Designing a minibinder for TusB

The target is the sulfurtransferase complex subunit TusB from Methanobacteriales.

Target sequence: MRVGYIVTKTPAENGFNTFMQFLKLYMKKEEVYVYLIGDGVYCARKGHQQSVKIQKIIENGRLYALSEDLAARGISPGQTFPGTEIIPGYPELVVSIMEDMAQVLTF

Starting binder: SRAKELYKEVIVEGLRPFFTWQAIEGGSVSPAYIKRLRRQFIDIVNNTSPSDPVGLKRALDELMAQ

In silico complex, binder last:
């Protein structure tokens, strides 16, 4: 079963810890797809204190970051973790979620 | 911009019924009906400008009222 995680929180926010707790419940059993939007795209930027957790998502699932949200925050593709997949826009995000996900959680 | 932030919120909130509605109904809603609504949701997003979050919300509310 594919489980999608829409993440709007930075690694420094309490909502990130809640997201990680839910992710731990599903990562062993389900295919994990993480969609970083808004301020959540900071999770994809190298150098933050939660980097090891993000690298685990990339190793065991898929990590997506919205192109326009990265650009608005001055984050270039080279500043993101290797393996971060860039989604061009919200229409492509909605297609990916609606066509491929069985469950979606938002943080 | 404020319009772009509201647009994001409308999309995220609009997705909730597709994943909560099925749980609440206990699987009584037909898979074909859900597939049609999901396709229509995609079409609405593709045809609505990010500068018009009010129009997006109105269209999505009308969709879910069916």
């Amino acid at each position: 079963m594919r489980v999608g995680y829409i993440v709007t929180k930075t690694p420094a926010e309490n909502g990130f810890n809640t997201f990680m707790q839910f992710l731990k419940l599903y990562m062993k059993k389900e295919e994990v797809y993480v969609y970083l939007i808004g301020d959540g795209v900071y999770c994809a930027r190298k150098g933050h204190q939660q980097s090891v957790k993000i690298q685990k998502i990339i190793e065991n699932g898929r990590l997506y970051a919205l192109s326009e949200d990265l650009a608005a925050r001055g984050i270039s593709p080279g500043q993101t973790f290797p393996g971060t997949e860039i989604i061009p826009g919200y229409p492509e995000l909605v297609v990916s979620i609606m066509e491929d996900m069985a469950q979606v959680l938002t943080f | 911009s404020r319009a772009k932030e509201l647009y994001k919120e409308v999309i995220v909130e609009g997705l909730r019924p597709f994943f909560t509605w099925q749980a609440i109904e206990g699987g009584s809603v037909s898979p074909a009906y859900i597939k049609r609504l999901r396709r229509q949701f995609i079409d609405i997003v593709n045809n609505t400008s990010p500068s018009d979050p009010v129009g997006l919300k109105r269209a999505l509310d009308e969709l879910m009222a069916q």

All structures and binding outcomes here are computed predictions rather than measurements.

1. Y7W enlarges a ring on the binder's first helix that rests against target Y90. Is this variant predicted to bind worse than the starting design? Result: No, far better, and it becomes the current lead. W7 keeps target Y90 and also reaches P91, so the broader ring probably buries more nonpolar surface. Binder K4 and K8 also gain salt bridges to target E68.

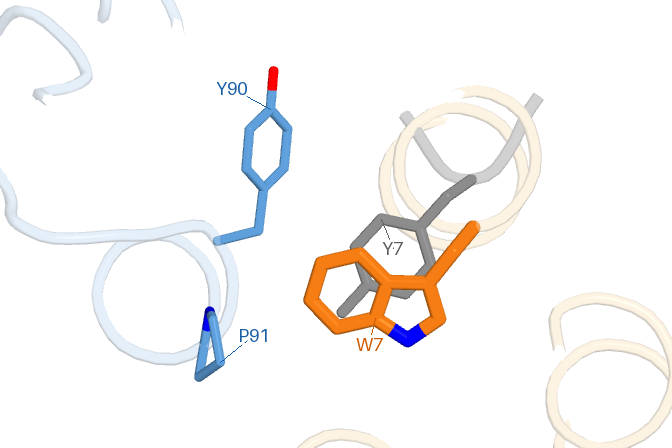
Y7W is shown with target Y90 and P91, the old side chain in gray, the new in orange and target residues in blue. Each close-up shows one of several predicted models, with close polar atoms joined by dashes; the discussion ignores those that don't recur across predictions.

2. F41V shrinks a second-helix residue that lies against target V94 and M98. If built, would this variant beat the current lead? Result: Probably not; it is predicted to fall far short. V41 touches only M98, suggesting that valine is too small to span this hydrophobic patch.

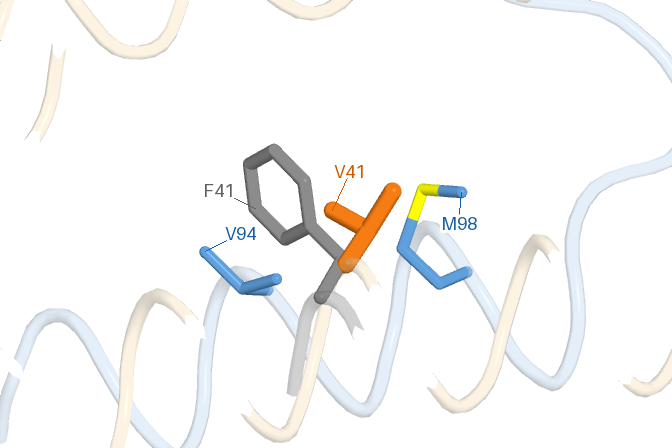
F41V is shown with target V94 and M98.

3. Binder A23, on the first helix, just grazes target Q103. In which direction does A23H push binding? Result: Nowhere; predicted binding stays about level, and A23 remains. The histidine finds no lasting partner, which may explain the indifference.

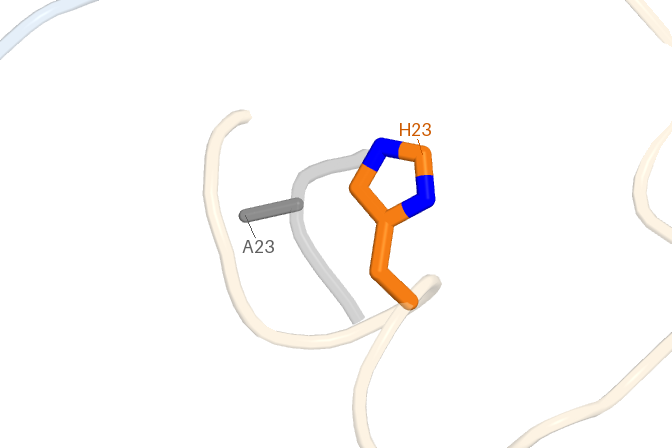
A23H is shown with the old binder laid onto the new pose and no target residue close enough to draw.

4. Binder K8, on the first helix, forms salt bridges with target E68 and D69 and leans on Y90. Is K8R expected to weaken binding? Result: Yes, greatly. R8 keeps D69 and Y90 and reaches target I37 and G38, but loses E68 and sits near target R73. The lost bridge and the repulsion between positive charges probably outweigh the added packing.

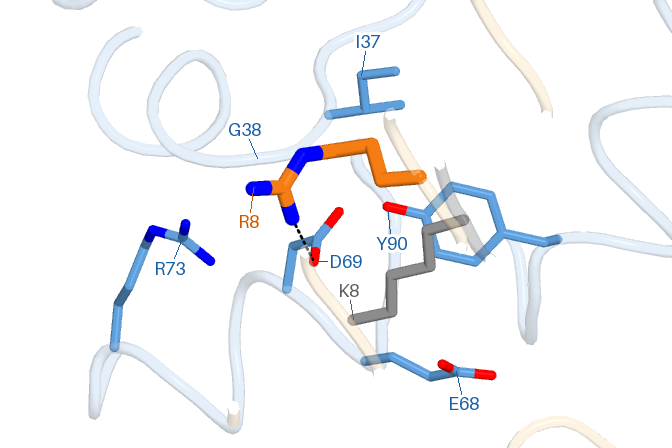
K8R is shown with target I37, G38, E68, D69, R73 and Y90.

5. Binder R38, on the second helix, presses against target M98 and hydrogen-bonds to the backbone of M98 and M101. Would an R38M variant outdo the current lead? Result: Probably not; its computed binding is far weaker. Methionine preserves the packing, but its side chain cannot donate those hydrogen bonds, a likely cause of the drop.

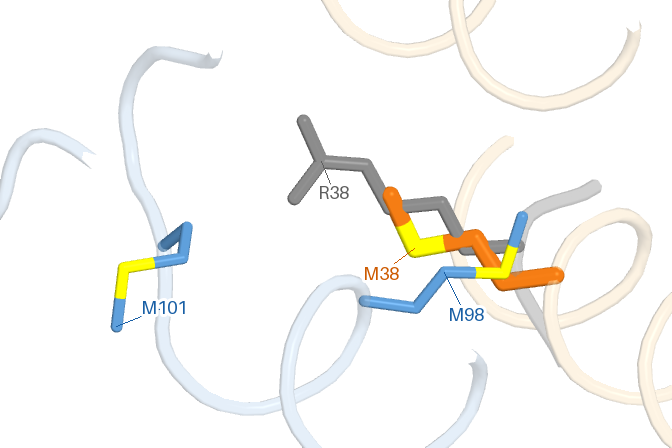
R38M is shown with target M98 and M101.

6. This round combines F18E on the first helix with R38I and I42H on the second. All three original residues touch target M98, while I42 also meets V95 and R38 bonds to the target backbone. Which way does binding move? Result: Steeply downward, by prediction. No reliable pose emerges, so the new contacts are unknown. Polar groups on a hydrophobic patch and the missing arginine could both contribute.

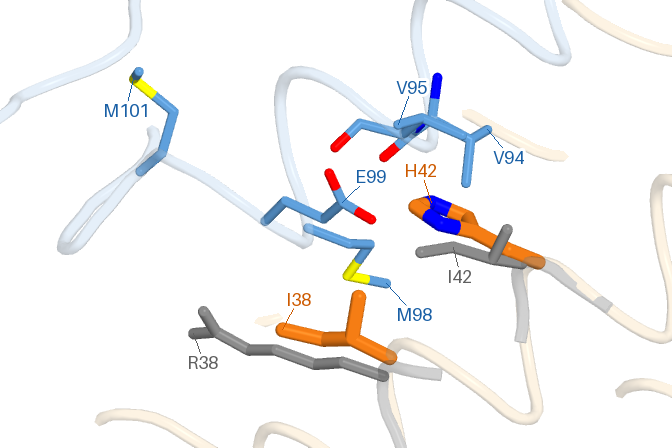
I42H and R38I are laid onto the earlier design's pose beside target V94, V95, M98, E99 and M101.

7. Binder K4, early in the first helix, forms a salt bridge with target E68. Is K4R going to bind worse? Result: No, it is predicted to bind better and becomes the current lead. R4 makes the same bridge. Arginine's broad charged group may pair more favorably with glutamate here, though the contacts alone do not explain the gain.

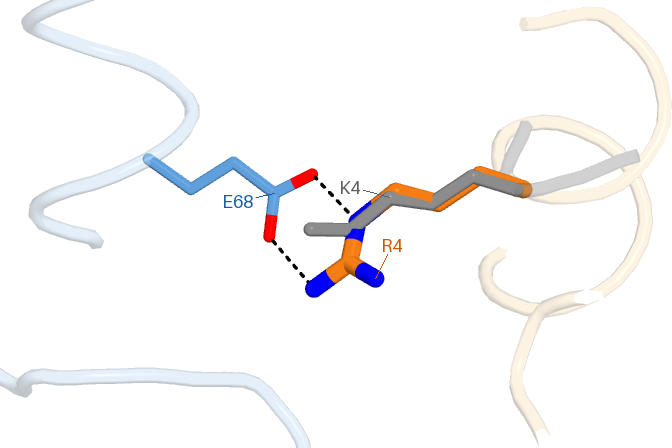
K4R is shown with target E68.

8. Y33F removes a hydroxyl from a second-helix residue with no stable hold on the target. Assuming it were built, would it beat the current lead? Result: Most likely, yes; modelled binding improves, and F33 is carried forward. It makes no stable contact either, so the effect may be indirect. Binder Q22 gains a hydrogen bond to the backbone of target A102, while binder L15 leaves target M98.

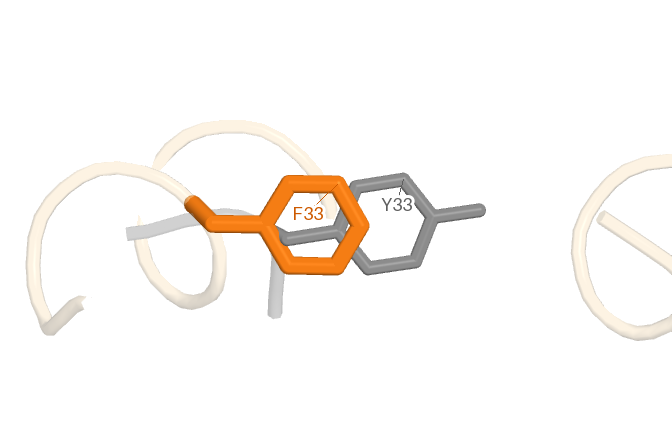
Y33F is shown with no target residue close enough to draw.

9. Binder N46, on the second helix, only brushes target P91. Where does N46R send binding? Result: Far downward in the prediction. R46 skims target P91 and V95, which hardly explains so large a loss. Elsewhere, binder V12 loses target I37, and binder Q22 loses its backbone bond.

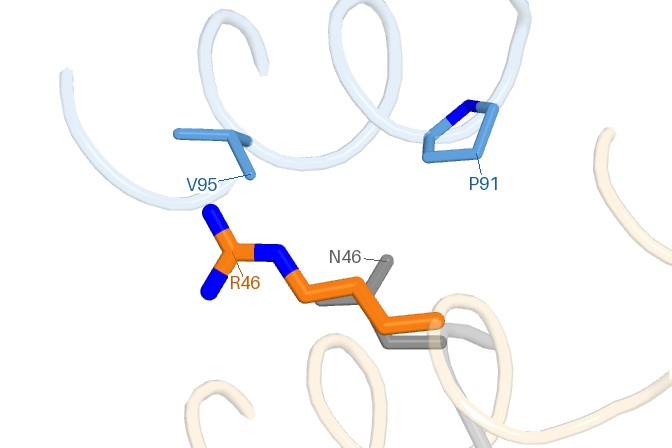
N46R is shown with target P91 and V95.

10. R36E reverses the charge of a second-helix residue that has no regular partner on the target. Is binding expected to suffer? Result: No, it is about equal, and the current lead stands. E36 likewise lacks a partner, so this charge seems to matter little by itself.

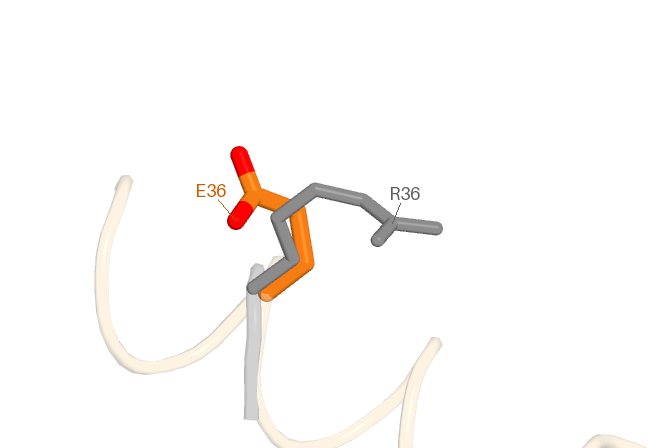
R36E is shown with no target residue within drawing range.

11. Q40R and N46R on the second helix come with T48I in a loop. Of the original residues, only N46 even grazes the target, at P91. Would this trio surpass the current lead? Result: Probably not; it is predicted to trail far behind. R46 brushes target V95, the other two make no lasting contact, and binder Q22 and R38 lose backbone bonds to target A102 and M101, respectively. Those losses may matter, though this round cannot separate the mutations' effects.

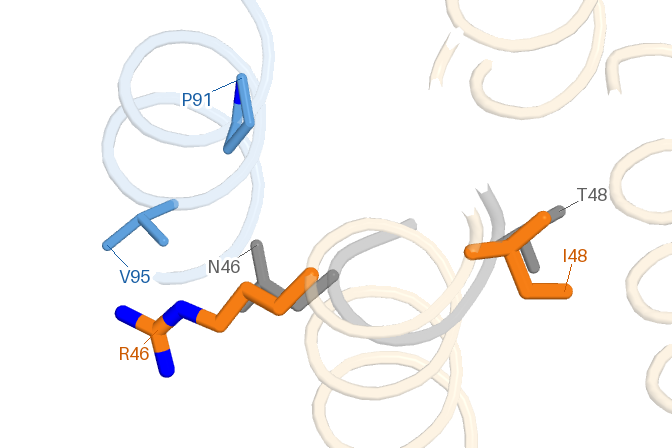
N46R and T48I are shown with target P91 and V95.

12. Binder G27 sits in a loop without persistent target contact. In which direction does G27P push binding? Result: Neither; computed binding stays roughly put, and G27 is retained. Proline adds no contact, and stiffening this loop apparently offers little.

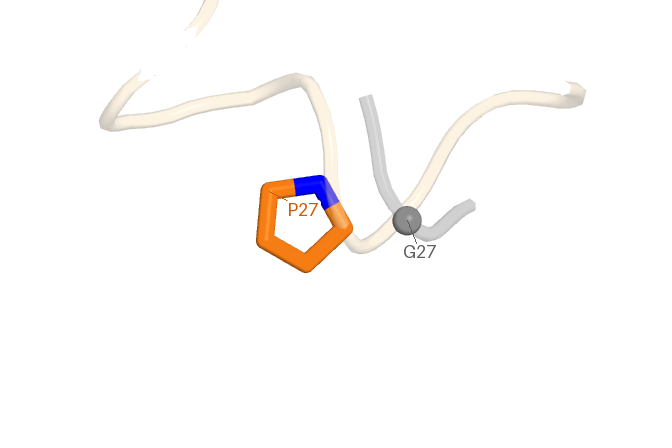
G27P is shown with no target residue near enough to include.

13. I11L and F18H alter the first helix, and V45F the second. Binder I11 lightly touches target Y90 and V94, F18 rests on target M98, and V45 fits against target P91 and V94. Is the combination going to bind worse? Result: Yes, far worse by prediction. The variant has no dependable pose. Crowding at position 45 or added polarity at 18 is plausible, but neither is isolated.

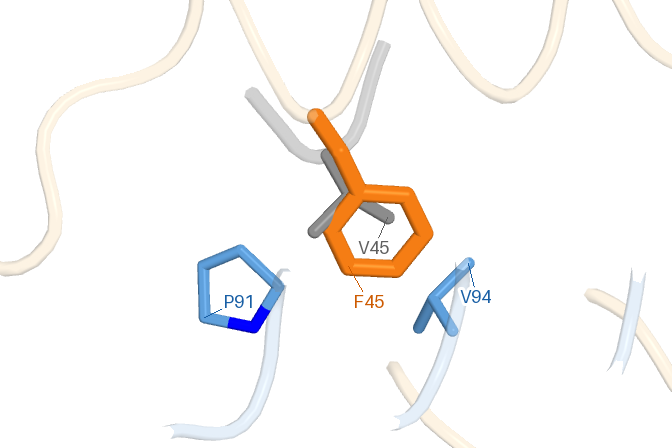
V45F is laid onto the earlier design's pose beside target P91 and V94.

14. Binder W7 covers target Y90 and P91. Would a W7F variant bind better than the current lead? Result: Probably not; it is predicted to fall short. Like the original tyrosine, F7 reaches only Y90, supporting the idea that tryptophan's extra reach is useful.

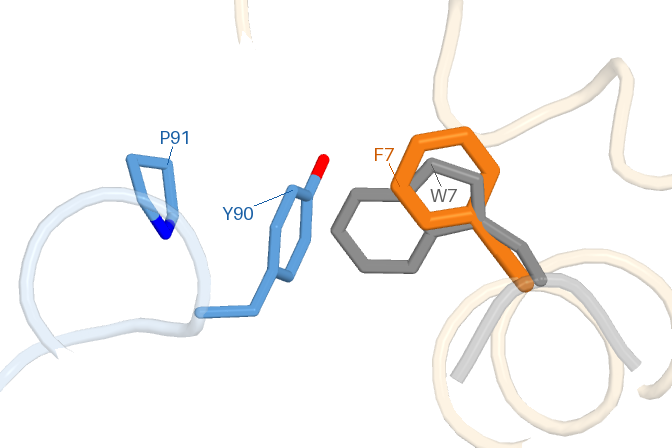
W7F is shown with target Y90 and P91.

15. P17D on the first helix joins R36E and N46R on the second. Binder P17 and R36 lack stable target contacts, and N46 skims target P91. Which way do these mutations push binding? Result: Upward in the prediction, and all three enter the current lead. D17 and E36 have no lasting partners, R46 grazes target V95, and binder L15 gains target I6. These contacts do not clearly explain the gain. Since R36E alone is neutral and N46R alone unfavorable, P17D or the combination may be responsible.

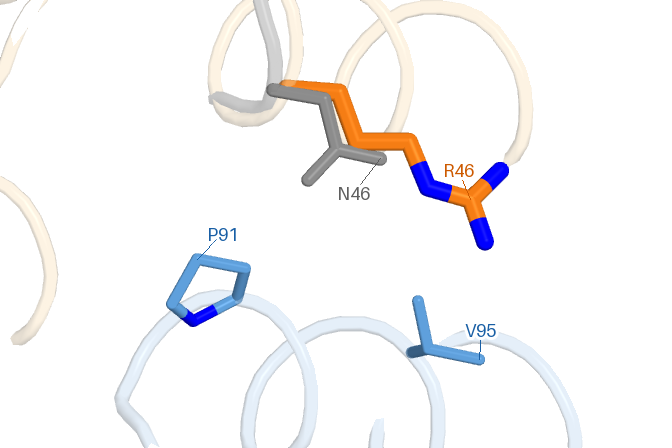
N46R is shown with target P91 and V95.

16. Binder R38 now hydrogen-bonds to the backbone of target M98, M101 and A102 while lying against M98. Is R38F expected to bind worse? Result: Yes, by a wide margin. The ring still touches M98 but makes none of those bonds, so packing alone appears insufficient.

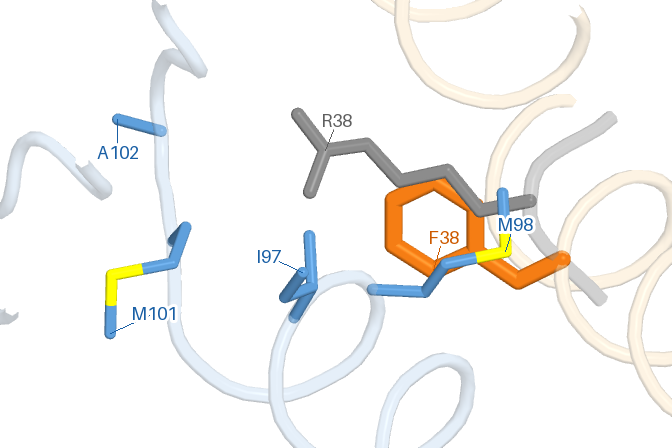
R38F is shown with target I97, M98, M101 and A102.

17. Binder F19, on the first helix, spans target I97, M98, Q103 and V104. Would F19L, once built, beat the current lead? Result: Probably not; modelled binding weakens. L19 keeps the target's strand residues Q103 and V104 but loses helical I97 and M98. Leucine seems too small to bridge both surfaces.

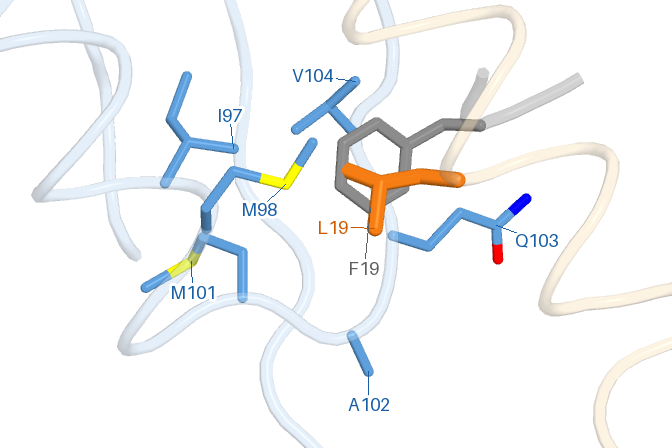
F19L is shown with target I97, M98, M101, A102, Q103 and V104.

18. R38W puts a large ring in place of the arginine that rests on target M98 and bonds to the nearby backbone. Where does it move binding? Result: Sharply downward, as computed. W38 retains only the M98 packing. Tryptophan has a hydrogen-bond donor, but apparently cannot place it as arginine does.

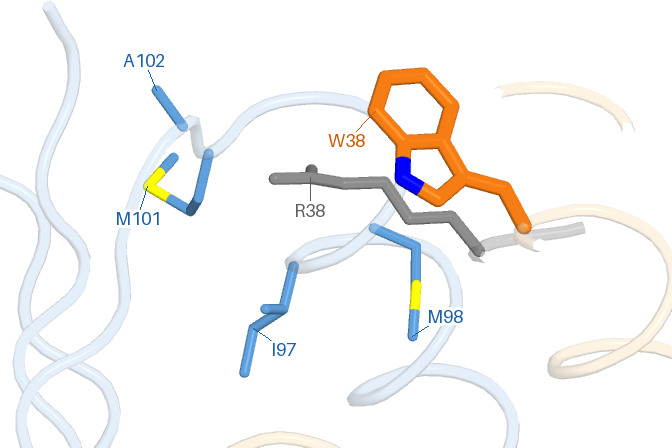
R38W is shown with target I97, M98, M101 and A102.

The best design comes from round 15 and carries K4R, Y7W, P17D, Y33F, R36E and N46R. It is predicted to bind far better than the start, with a confidently modelled interface.

Final binder: SRARELWKEVIVEGLRDFFTWQAIEGGSVSPAFIKELRRQFIDIVRNTSPSDPVGLKRALDELMAQ

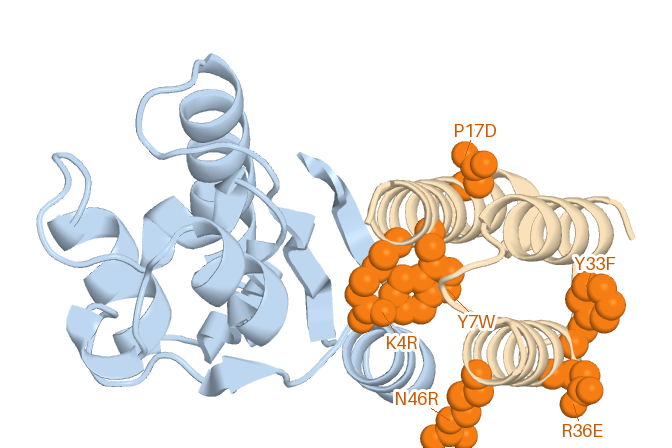
The final complex is shown with the target pale blue, the binder pale orange and side chains that differ from the start as orange spheres.

The predictions favor a hydrophobic binder face with polar anchors. Large aromatics suit three positions: W7 over target Y90 and P91, F19 across target I97, M98, Q103 and V104, and F41 on target V94 and M98. Binder I11, V12, L15, F18, I42 and V45 complete this face, though none is tested alone. For anchors, the predictions prefer arginine at 38 for the target backbone at M98, M101 and A102, arginine at 4 for target E68, and lysine at 8 for target E68 and D69.

They disfavor shrinking those aromatics, replacing R38 with a hydrophobic residue, and putting arginine at 8, near target R73. Polar substitutions in the hydrophobic face also look risky, although they appear only in combinations. Peripheral mutations are best judged in context: Y33F improves predicted binding without a steady contact, and N46R appears in an improved design only alongside P17D and R36E.